Client: What is the target, and where does the binder sit?

Consultant: It is the mannose-specific EIIA component of a sugar phosphotransferase system from Lactobacillaceae, possibly just one domain. The binder, a nanobody, covers a mostly helical patch and an adjoining loop. All structures and binding effects here are inferred by computation, not observed.

Client: The target sequence is: MLAFVVVSHGSFAQGVVDSSYMIFGKQDKVQTVTFQLDEEPNELADKLAAAVARFDADDQVLFLVDLWGGSPFNAASRIVAEHTERMGLITGLNLPMLIEAYTVRDKPIDEVIAHLEETGKIGIKHLKLLQDDGEDEPL

The starting nanobody is: QVQLQESGGGLVQPGGSLRLSCAASGSVSRINLMGWYRQAPGKQRELVAAIDSDGVTTYADSVKGRFTISRDNAKNTVYLQMNSLKPEDTAVYYCTAIIESSPTFYWGQGTQVTVSS

Folding the sequences together gives this model.
């Protein structure tokens, strides 16, 4: 089964998971990990390892991470490096991405990741005040 | 683009030591992770050691206490000090990196380590 570890600086991971449960109800095999201001990177690494250990040994694991290159990313990427055949990592975590992950989690992890990279961007829209598409089209 | 160049492999007797080096060159942005994998004949490639940009390290259980990974950020270089070498450490050792500009693992060409009397 595809399991999720949702990890962030601060409480963002908890908040986005709570919001996702309002929309879809509680989901199985979802762990949240937060990196707190007073924690060291090694403490975060231990928390991530503990979260993964709560899953079954044959589960695939996708890390949903807030930002590329931060301490949550670093710690998760080291775990993925140990298990590249069954684990993956995507950054840019947002609510549309997480919700879509629940709907496609039956697919192979590589297909899920590719889908989420696209879907995570779809919810970002600018409400235009006027219907003016002339600037976006060649004359 | 980015190139990873390994050095320091060779033939060594059991109980001996080797030090591997890997330098990243080319269009190198910030390096998030550097590390070493190894592959023995007929076996899958396995992680040996990694060090991230926070300085946090990971080691395979089979090498803990014998191998030490370190990094020189100014030179974009990672080192693997291999002590108390055993015949089962015989493998091709590959340098790997995650670099900010690309969402993939970069790989070196590999360096042979052979532990034999």
């Amino acid at each position: 089964m595809l399991a999720f570890v949702v990890v962030s600086h601060g409480s963002f991971a908890q908040g986005v998971v709570d919001s996702s449960y309002m929309i879809f109800g509680k989901q199985d095999k979802v762990q949240t990990v937060t990196f707190q201001l007073d924690e060291e990177p090694n403490e975060l690494a231990d928390k991530l390892a503990a979260a993964v250990a709560r899953f079954d040994a044959d589960d695939q694991v996708l890390f949903l991470v807030d930002l590329w290159g931060g301490s949550p990313f670093n710690a998760a990427s080291r775990i993925v490096a140990e298990h590249t055949e069954r684990m993956g990592l995507i950054t840019g975590l947002n609510l549309p991405m997480l919700i879509e992950a629940y709907t496609v989690r039956d697919k192979p992890i590589d297909e899920v990741i590719a889908h989420l990279e696209e879907t995570g961007k779809i919810g970002i829209k600018h409400l235009k005040l006027l219907q003016d598409d002339g600037e976006d089209e060649p004359l | 683009q980015v190139q990873l160049q390994e050095s320091g492999g060779g033939l060594v007797q059991p109980g001996g030591s080797l030090r591997l080096s890997c330098a990243a060159s080319g269009s190198v942005s910030r390096i998030n992770l550097m590390g070493w994998y190894r592959q023995a004949p007929g076996k899958q490639r396995e992680l040996v050691a990694a060090i991230d940009s926070d300085g946090v390290t990971t080691y395979a259980d089979s090498v803990k206490g014998r191998f030490t990974i370190s990094r020189d950020n100014a030179k974009n270089t990672v080192y693997l000090q291999m002590n108390s070498l055993k015949p089962e450490d015989t493998a091709v050792y590959y340098c790997t990196a995650i670099i900010e500009s690309s969402p993939t693992f970069y790989w070196g060409q590999g360096t042979q380590v052979t532990v034999s009397s």

How do they meet?

Consultant: Numbering each chain sequentially, without an antibody scheme, the nanobody's CDR1 and CDR3 meet target Trp68, while CDR2 reaches target Pro41, Asn74 and Arg78. Framework residues Tyr37 and Leu47 lie against target Ala81.

Client: Every mutation is in the nanobody. What does Asp54Arg + Ile98Val + Phe105Ser do?

Consultant: It is expected to reduce affinity greatly, and no reliable pose emerges. In the starting design, CDR2's Asp54 hydrogen-bonds to target Ser71 and Asn74, while in CDR3, Ile98 rests on target Trp68 and Phe105 grazes target Ala81. A long, positive arginine may suit that polar spot poorly, but the three effects cannot be separated.

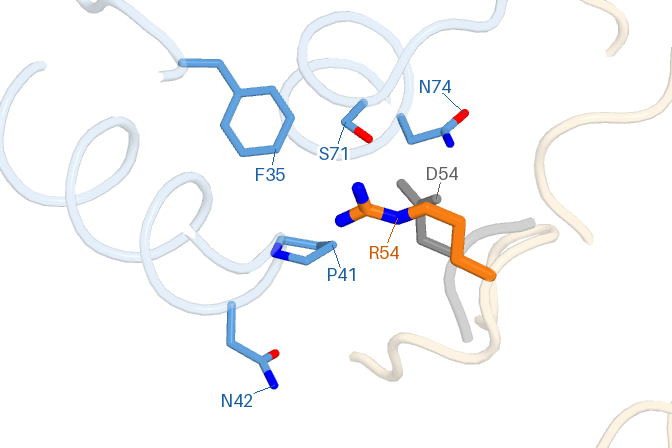
Asp54Arg laid onto the earlier pose near target Pro41, Ser71 and Asn74, with the old side chain gray, the new one orange and target residues blue. Here and below, any dashes link polar atoms that lie close in one sampled model; the text counts only contacts that most of the models share.

Client: And Asp54Glu?

Consultant: Predicted affinity is essentially unchanged, so the starting sequence remains the working design. Glutamate keeps both hydrogen bonds and the contact with target Pro41, and adds packing on Ser71, while binder Val56 loses target Asn42. The spot apparently accepts either acidic side chain.

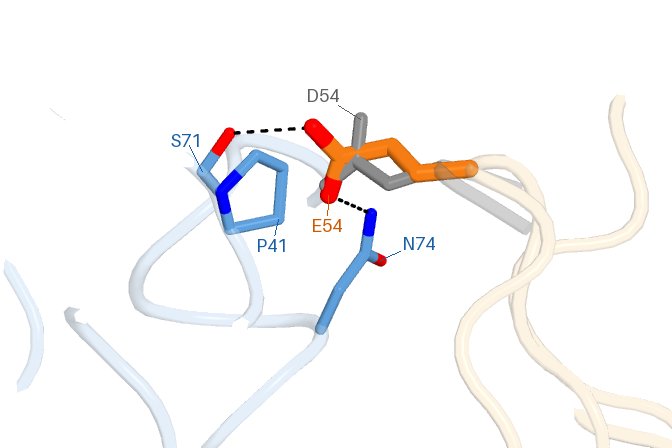
Asp54Glu with target Pro41, Ser71 and Asn74.

Client: What about Ile98Pro in CDR3?

Consultant: A large predicted loss. Isoleucine lies against target Trp68, whereas the proline variant has no dependable placement. Proline restricts the backbone and removes its hydrogen-bond donor, which may distort the loop.

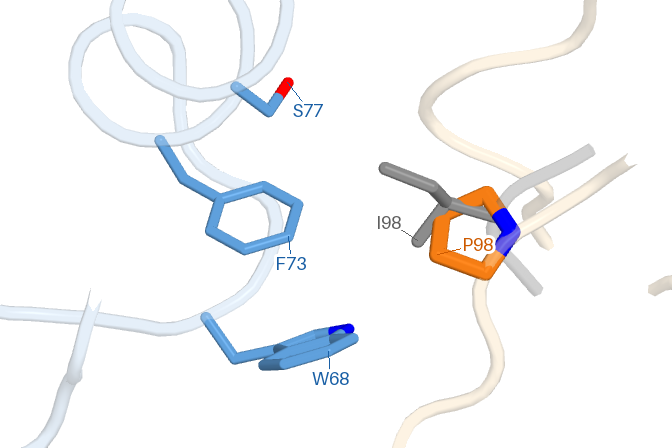
Ile98Pro with target Trp68, Phe73 and Ser77.

Client: Next door, Ile99Arg?

Consultant: That is far inferior by the score, and its binding mode is uncertain. Ile99 only brushes target Trp68, so lost contact explains little. Perhaps a long, charged side chain unsettles CDR3.

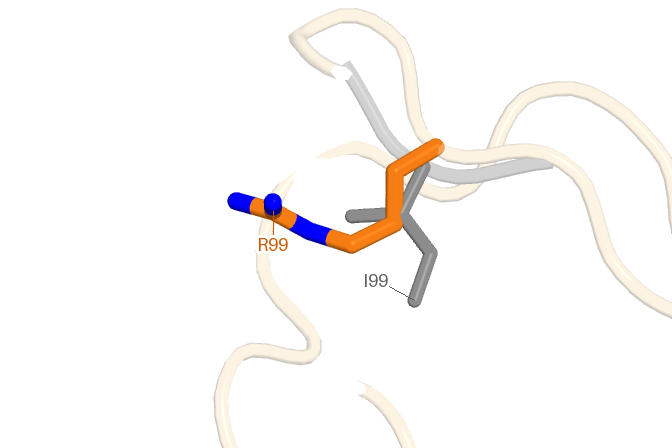
Ile99Arg, with no target residue near enough to draw.

Client: How does Arg30Tyr + Asn32Leu + Val56Thr fare?

Consultant: The predicted loss is large, with no credible complex. In CDR1, Arg30 skims target Gly69, and Asn32 hydrogen-bonds to target Trp68 and touches Phe73. CDR2's Val56 nestles against target Pro41, Asn42 and Arg78. No single mutation can be blamed.

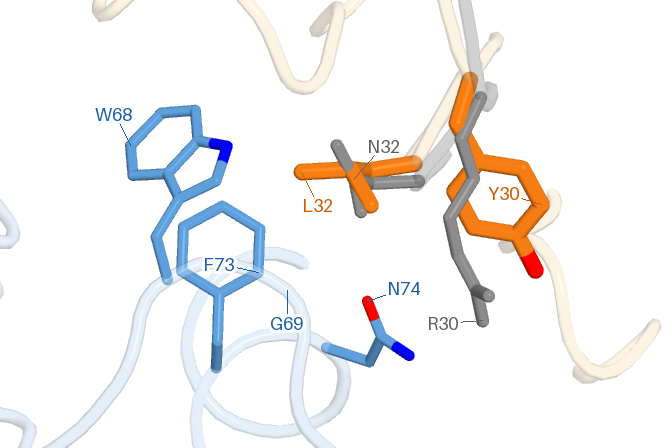
Asn32Leu and Arg30Tyr with target Trp68, Gly69, Phe73 and Asn74.

Client: And Asn32Leu + Ser53Asp + Ile99Val?

Consultant: It is about level by the score, and is not kept. Leu32 trades the hydrogen bond for packing on target Trp68, Gly69 and Phe73, and binder Glu100 gains a backbone bond to Trp68. In CDR2, Asp53 loses serine's bond to target Asn74, while Val99 stays peripheral. Gains and losses may cancel.

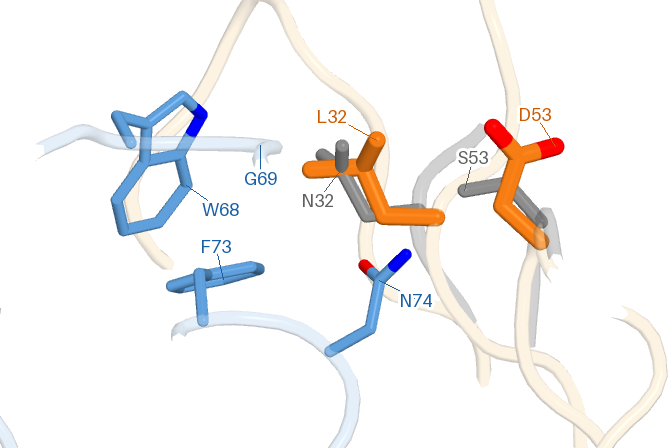
Asn32Leu and Ser53Asp with target Trp68, Gly69, Phe73 and Asn74.

Client: What happens with Asp52Gly + Asp54Asn + Thr57Asp, all in CDR2?

Consultant: Affinity is expected to fall sharply, and no pose can be trusted. The step removes Asp52's salt bridge to target Arg78, neutralizes Asp54 beside target Ser71 and Asn74, and adds charge at Thr57, which hardly reaches Arg78. The missing salt bridge is a plausible cause, though this step does not isolate it.

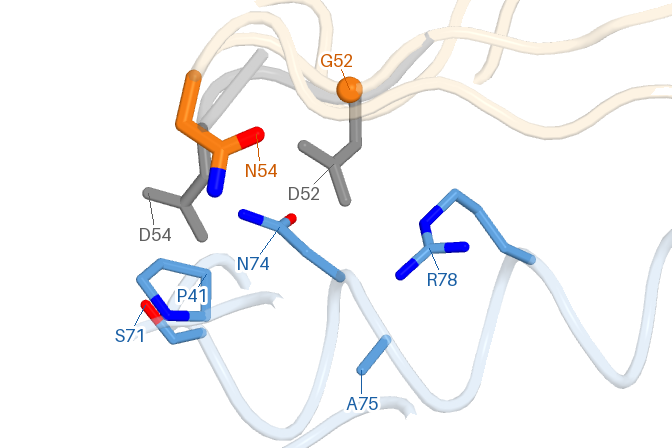
Asp54Asn and Asp52Gly laid onto the earlier pose near target Ser71, Asn74 and Arg78.

Client: What about Tyr59Leu, at the end of CDR2?

Consultant: It is superior by the score and becomes the working design. Neither tyrosine nor leucine makes a persistent target contact, so the contacts leave this gain unexplained.

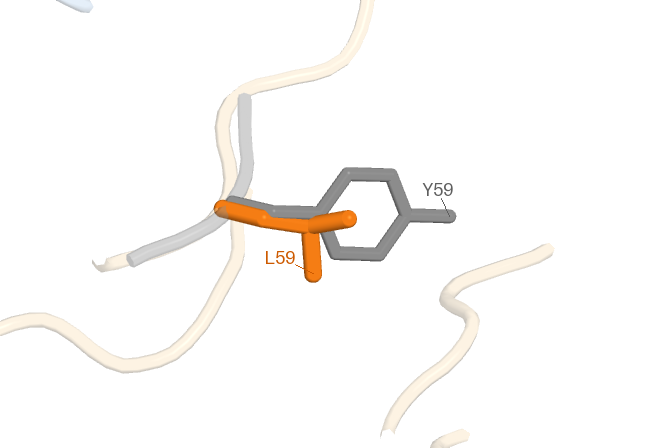
Tyr59Leu, with no target residue near enough to draw.

Client: And Asn32Leu alone, on that background?

Consultant: This is expected to enhance affinity, and is carried forward. Asparagine's hydrogen bond to target Trp68 gives way to leucine lying across Trp68, Gly69 and Phe73. A nonpolar side chain seems to match those aromatic rings better, so this mutation is unlikely to explain the loss in its earlier combination with Arg30Tyr + Val56Thr.

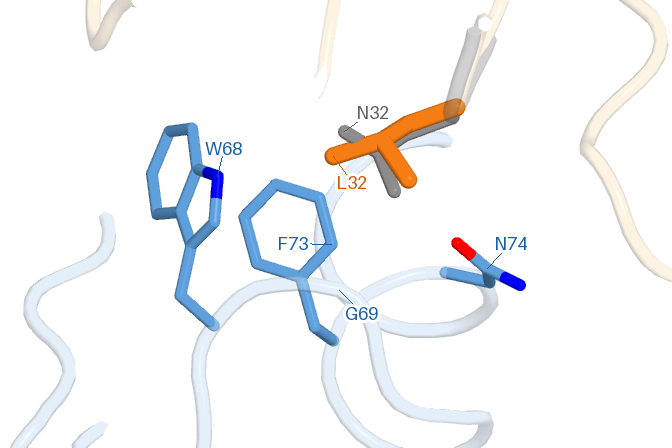
Asn32Leu with target Trp68, Gly69, Phe73 and Asn74.

Client: Then Leu32His?

Consultant: A predicted loss, so leucine stays. Histidine keeps target Gly69 and Phe73 but loses Trp68, and binder Glu100's backbone bond to Trp68 also disappears. The flat, more polar ring probably fits this patch less well.

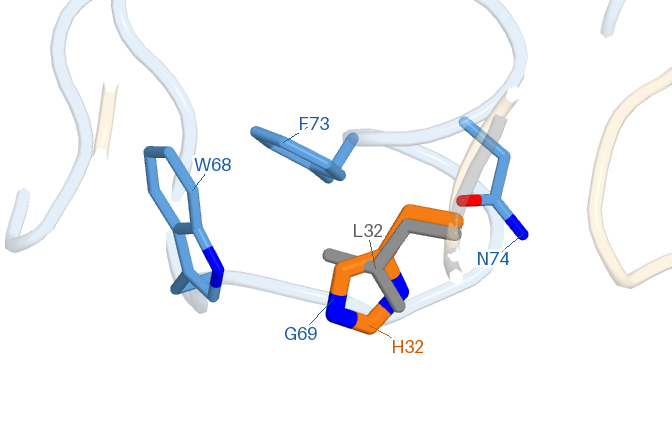
Leu32His with target Trp68, Gly69, Phe73 and Asn74.

Client: What does Leu33Ala + Asp52Glu + Val56Tyr give?

Consultant: It is far inferior by the score, without a convincing pose. CDR1's Leu33 and CDR2's Asp52 and Val56 all press against target Arg78 in the working design. Shrinking one and enlarging the others may spoil that fit despite the retained negative charge, but their individual shares are unknown.

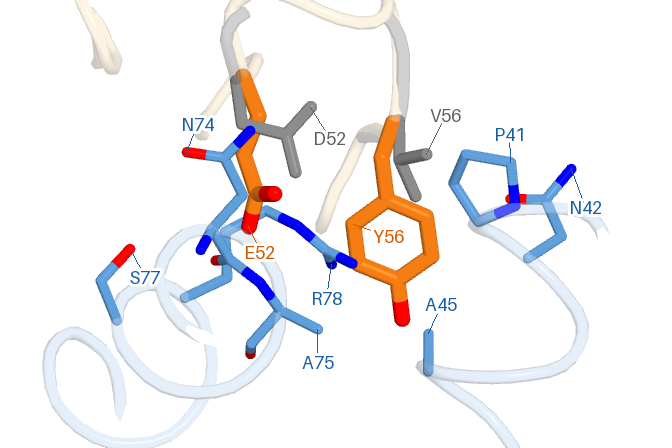
Asp52Glu and Val56Tyr laid onto the earlier pose near target Pro41, Asn42, Asn74 and Arg78.

Client: And Ser53Gln?

Consultant: Affinity is expected to drop steeply. Yet glutamine keeps serine's hydrogen bond to target Asn74, packs against that residue and adds a bond to the backbone of target Gly69. Elsewhere, binder Thr58 loses contact with target Glu82. The longer side chain may shift CDR2, but the contacts do not account well for so large a loss.

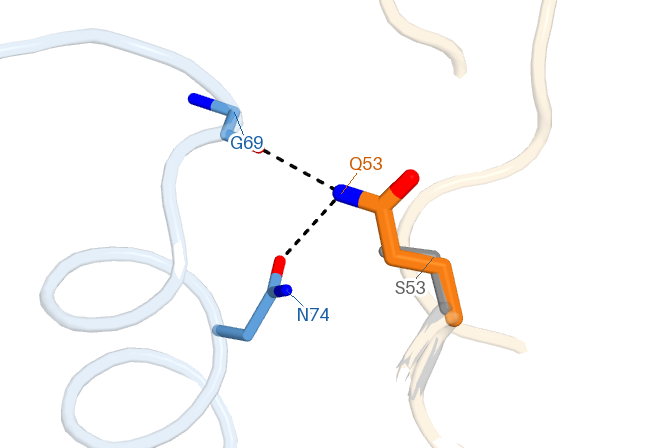
Ser53Gln with target Gly69 and Asn74.

Client: What about Thr58Asn, also in CDR2?

Consultant: The result is a large predicted loss, with no well-defined complex. Threonine hydrogen-bonds to target Arg78 and leans on Glu82. Asparagine is polar too, but may lack the compact, branched shape needed to do both.

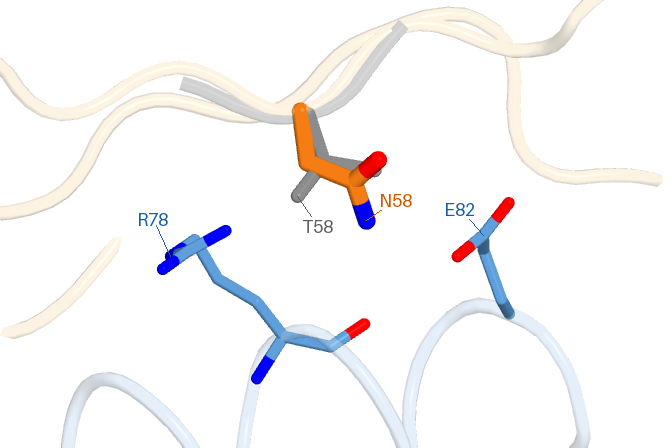
Thr58Asn laid onto the earlier pose near target Arg78 and Glu82.

Client: And Leu33Met?

Consultant: It is expected to reduce affinity greatly. Leucine sits against target Arg78, whereas methionine scarcely touches it. Both are hydrophobic, which suggests that leucine's branched shape matters here.

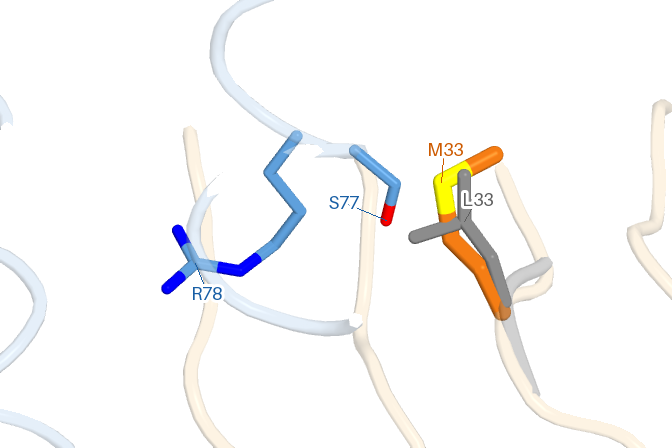
Leu33Met with target Ser77 and Arg78.

Client: What does Asp52Gly do by itself?

Consultant: It gives a large predicted loss. Glycine surrenders the salt bridge to target Arg78 and the packing on Asn74. Binder Asp54 pairs with Arg78 instead, but abandons its bonds to target Ser71 and Asn74. Apparently one aspartate cannot do both jobs.

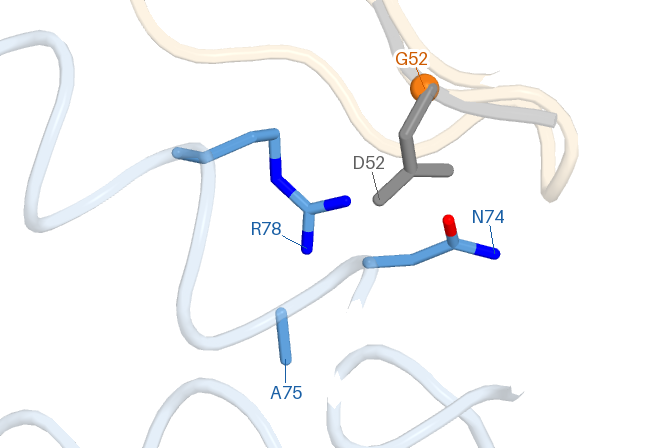
Asp52Gly with target Asn74, Ala75 and Arg78.

Client: How about Ile98Thr + Glu100Gln + Pro103Ser in CDR3?

Consultant: That is a predicted gain, and all three enter the working design. Thr98 gives up isoleucine's contact with target Trp68, but Ser103 packs on that tryptophan where proline only grazed it. Gln100 keeps its backbone bond to Trp68 and adds one to the tryptophan's backbone. Binder Ile99 also gains a backbone bond to Trp68, and Leu33 reaches target Ser77. The loop may settle more snugly, though no single mutation can take the credit.

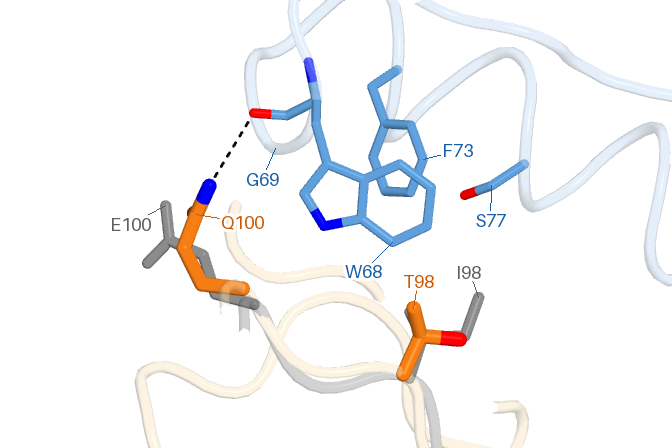
Glu100Gln and Ile98Thr with target Trp68, Gly69, Phe73 and Ser77.

Client: Which design is best overall?

Consultant: The one carrying Asn32Leu + Tyr59Leu + Ile98Thr + Glu100Gln + Pro103Ser. It is far superior to the start by the score, and its interface is confidently predicted.

Its sequence is: QVQLQESGGGLVQPGGSLRLSCAASGSVSRILLMGWYRQAPGKQRELVAAIDSDGVTTLADSVKGRFTISRDNAKNTVYLQMNSLKPEDTAVYYCTATIQSSSTFYWGQGTQVTVSS

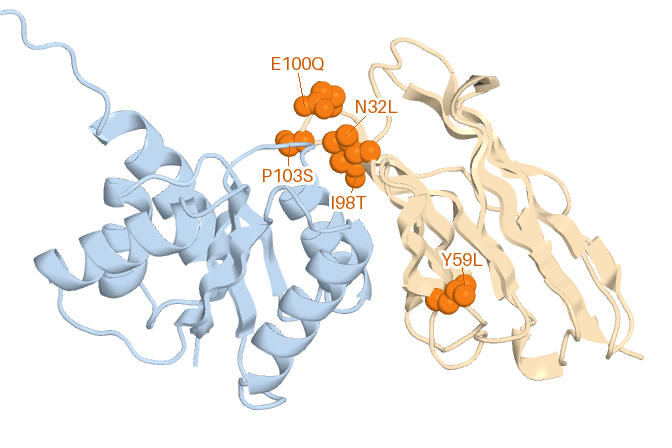
The whole final complex, with the target pale blue, the binder pale orange and side chains that differ from the start as orange spheres.

Client: So what does this target want from a binder?

Consultant: At target Trp68, Gly69 and Phe73, the predictions favor a nonpolar leucine at binder position 32 over asparagine or histidine. Beside it, they favor a CDR3 that hydrogen-bonds to Trp68 through Ile99 and Gln100 and packs on it through Ser103. Binder Arg30 adds a bond to the backbone of Gly69.

Around target Arg78, they favor a close fit: branched Leu33 and Val56 for packing, Asp52 for the salt bridge and Thr58 for a hydrogen bond. Target Ser71 and Asn74 suit an acidic residue at binder position 54, with a small serine at 53 also bonding to Asn74. Framework Tyr37 and Leu47 hold the edge at target Ala81 and Glu82, though neither is varied here, and Leu59 is favored without a steady contact.

The predictions argue against glycine at binder position 52, glutamine at 53, asparagine at 58, methionine at 33, proline at 98 and arginine at 99. Around Arg78 especially, even a chemically similar replacement can bring a large predicted loss.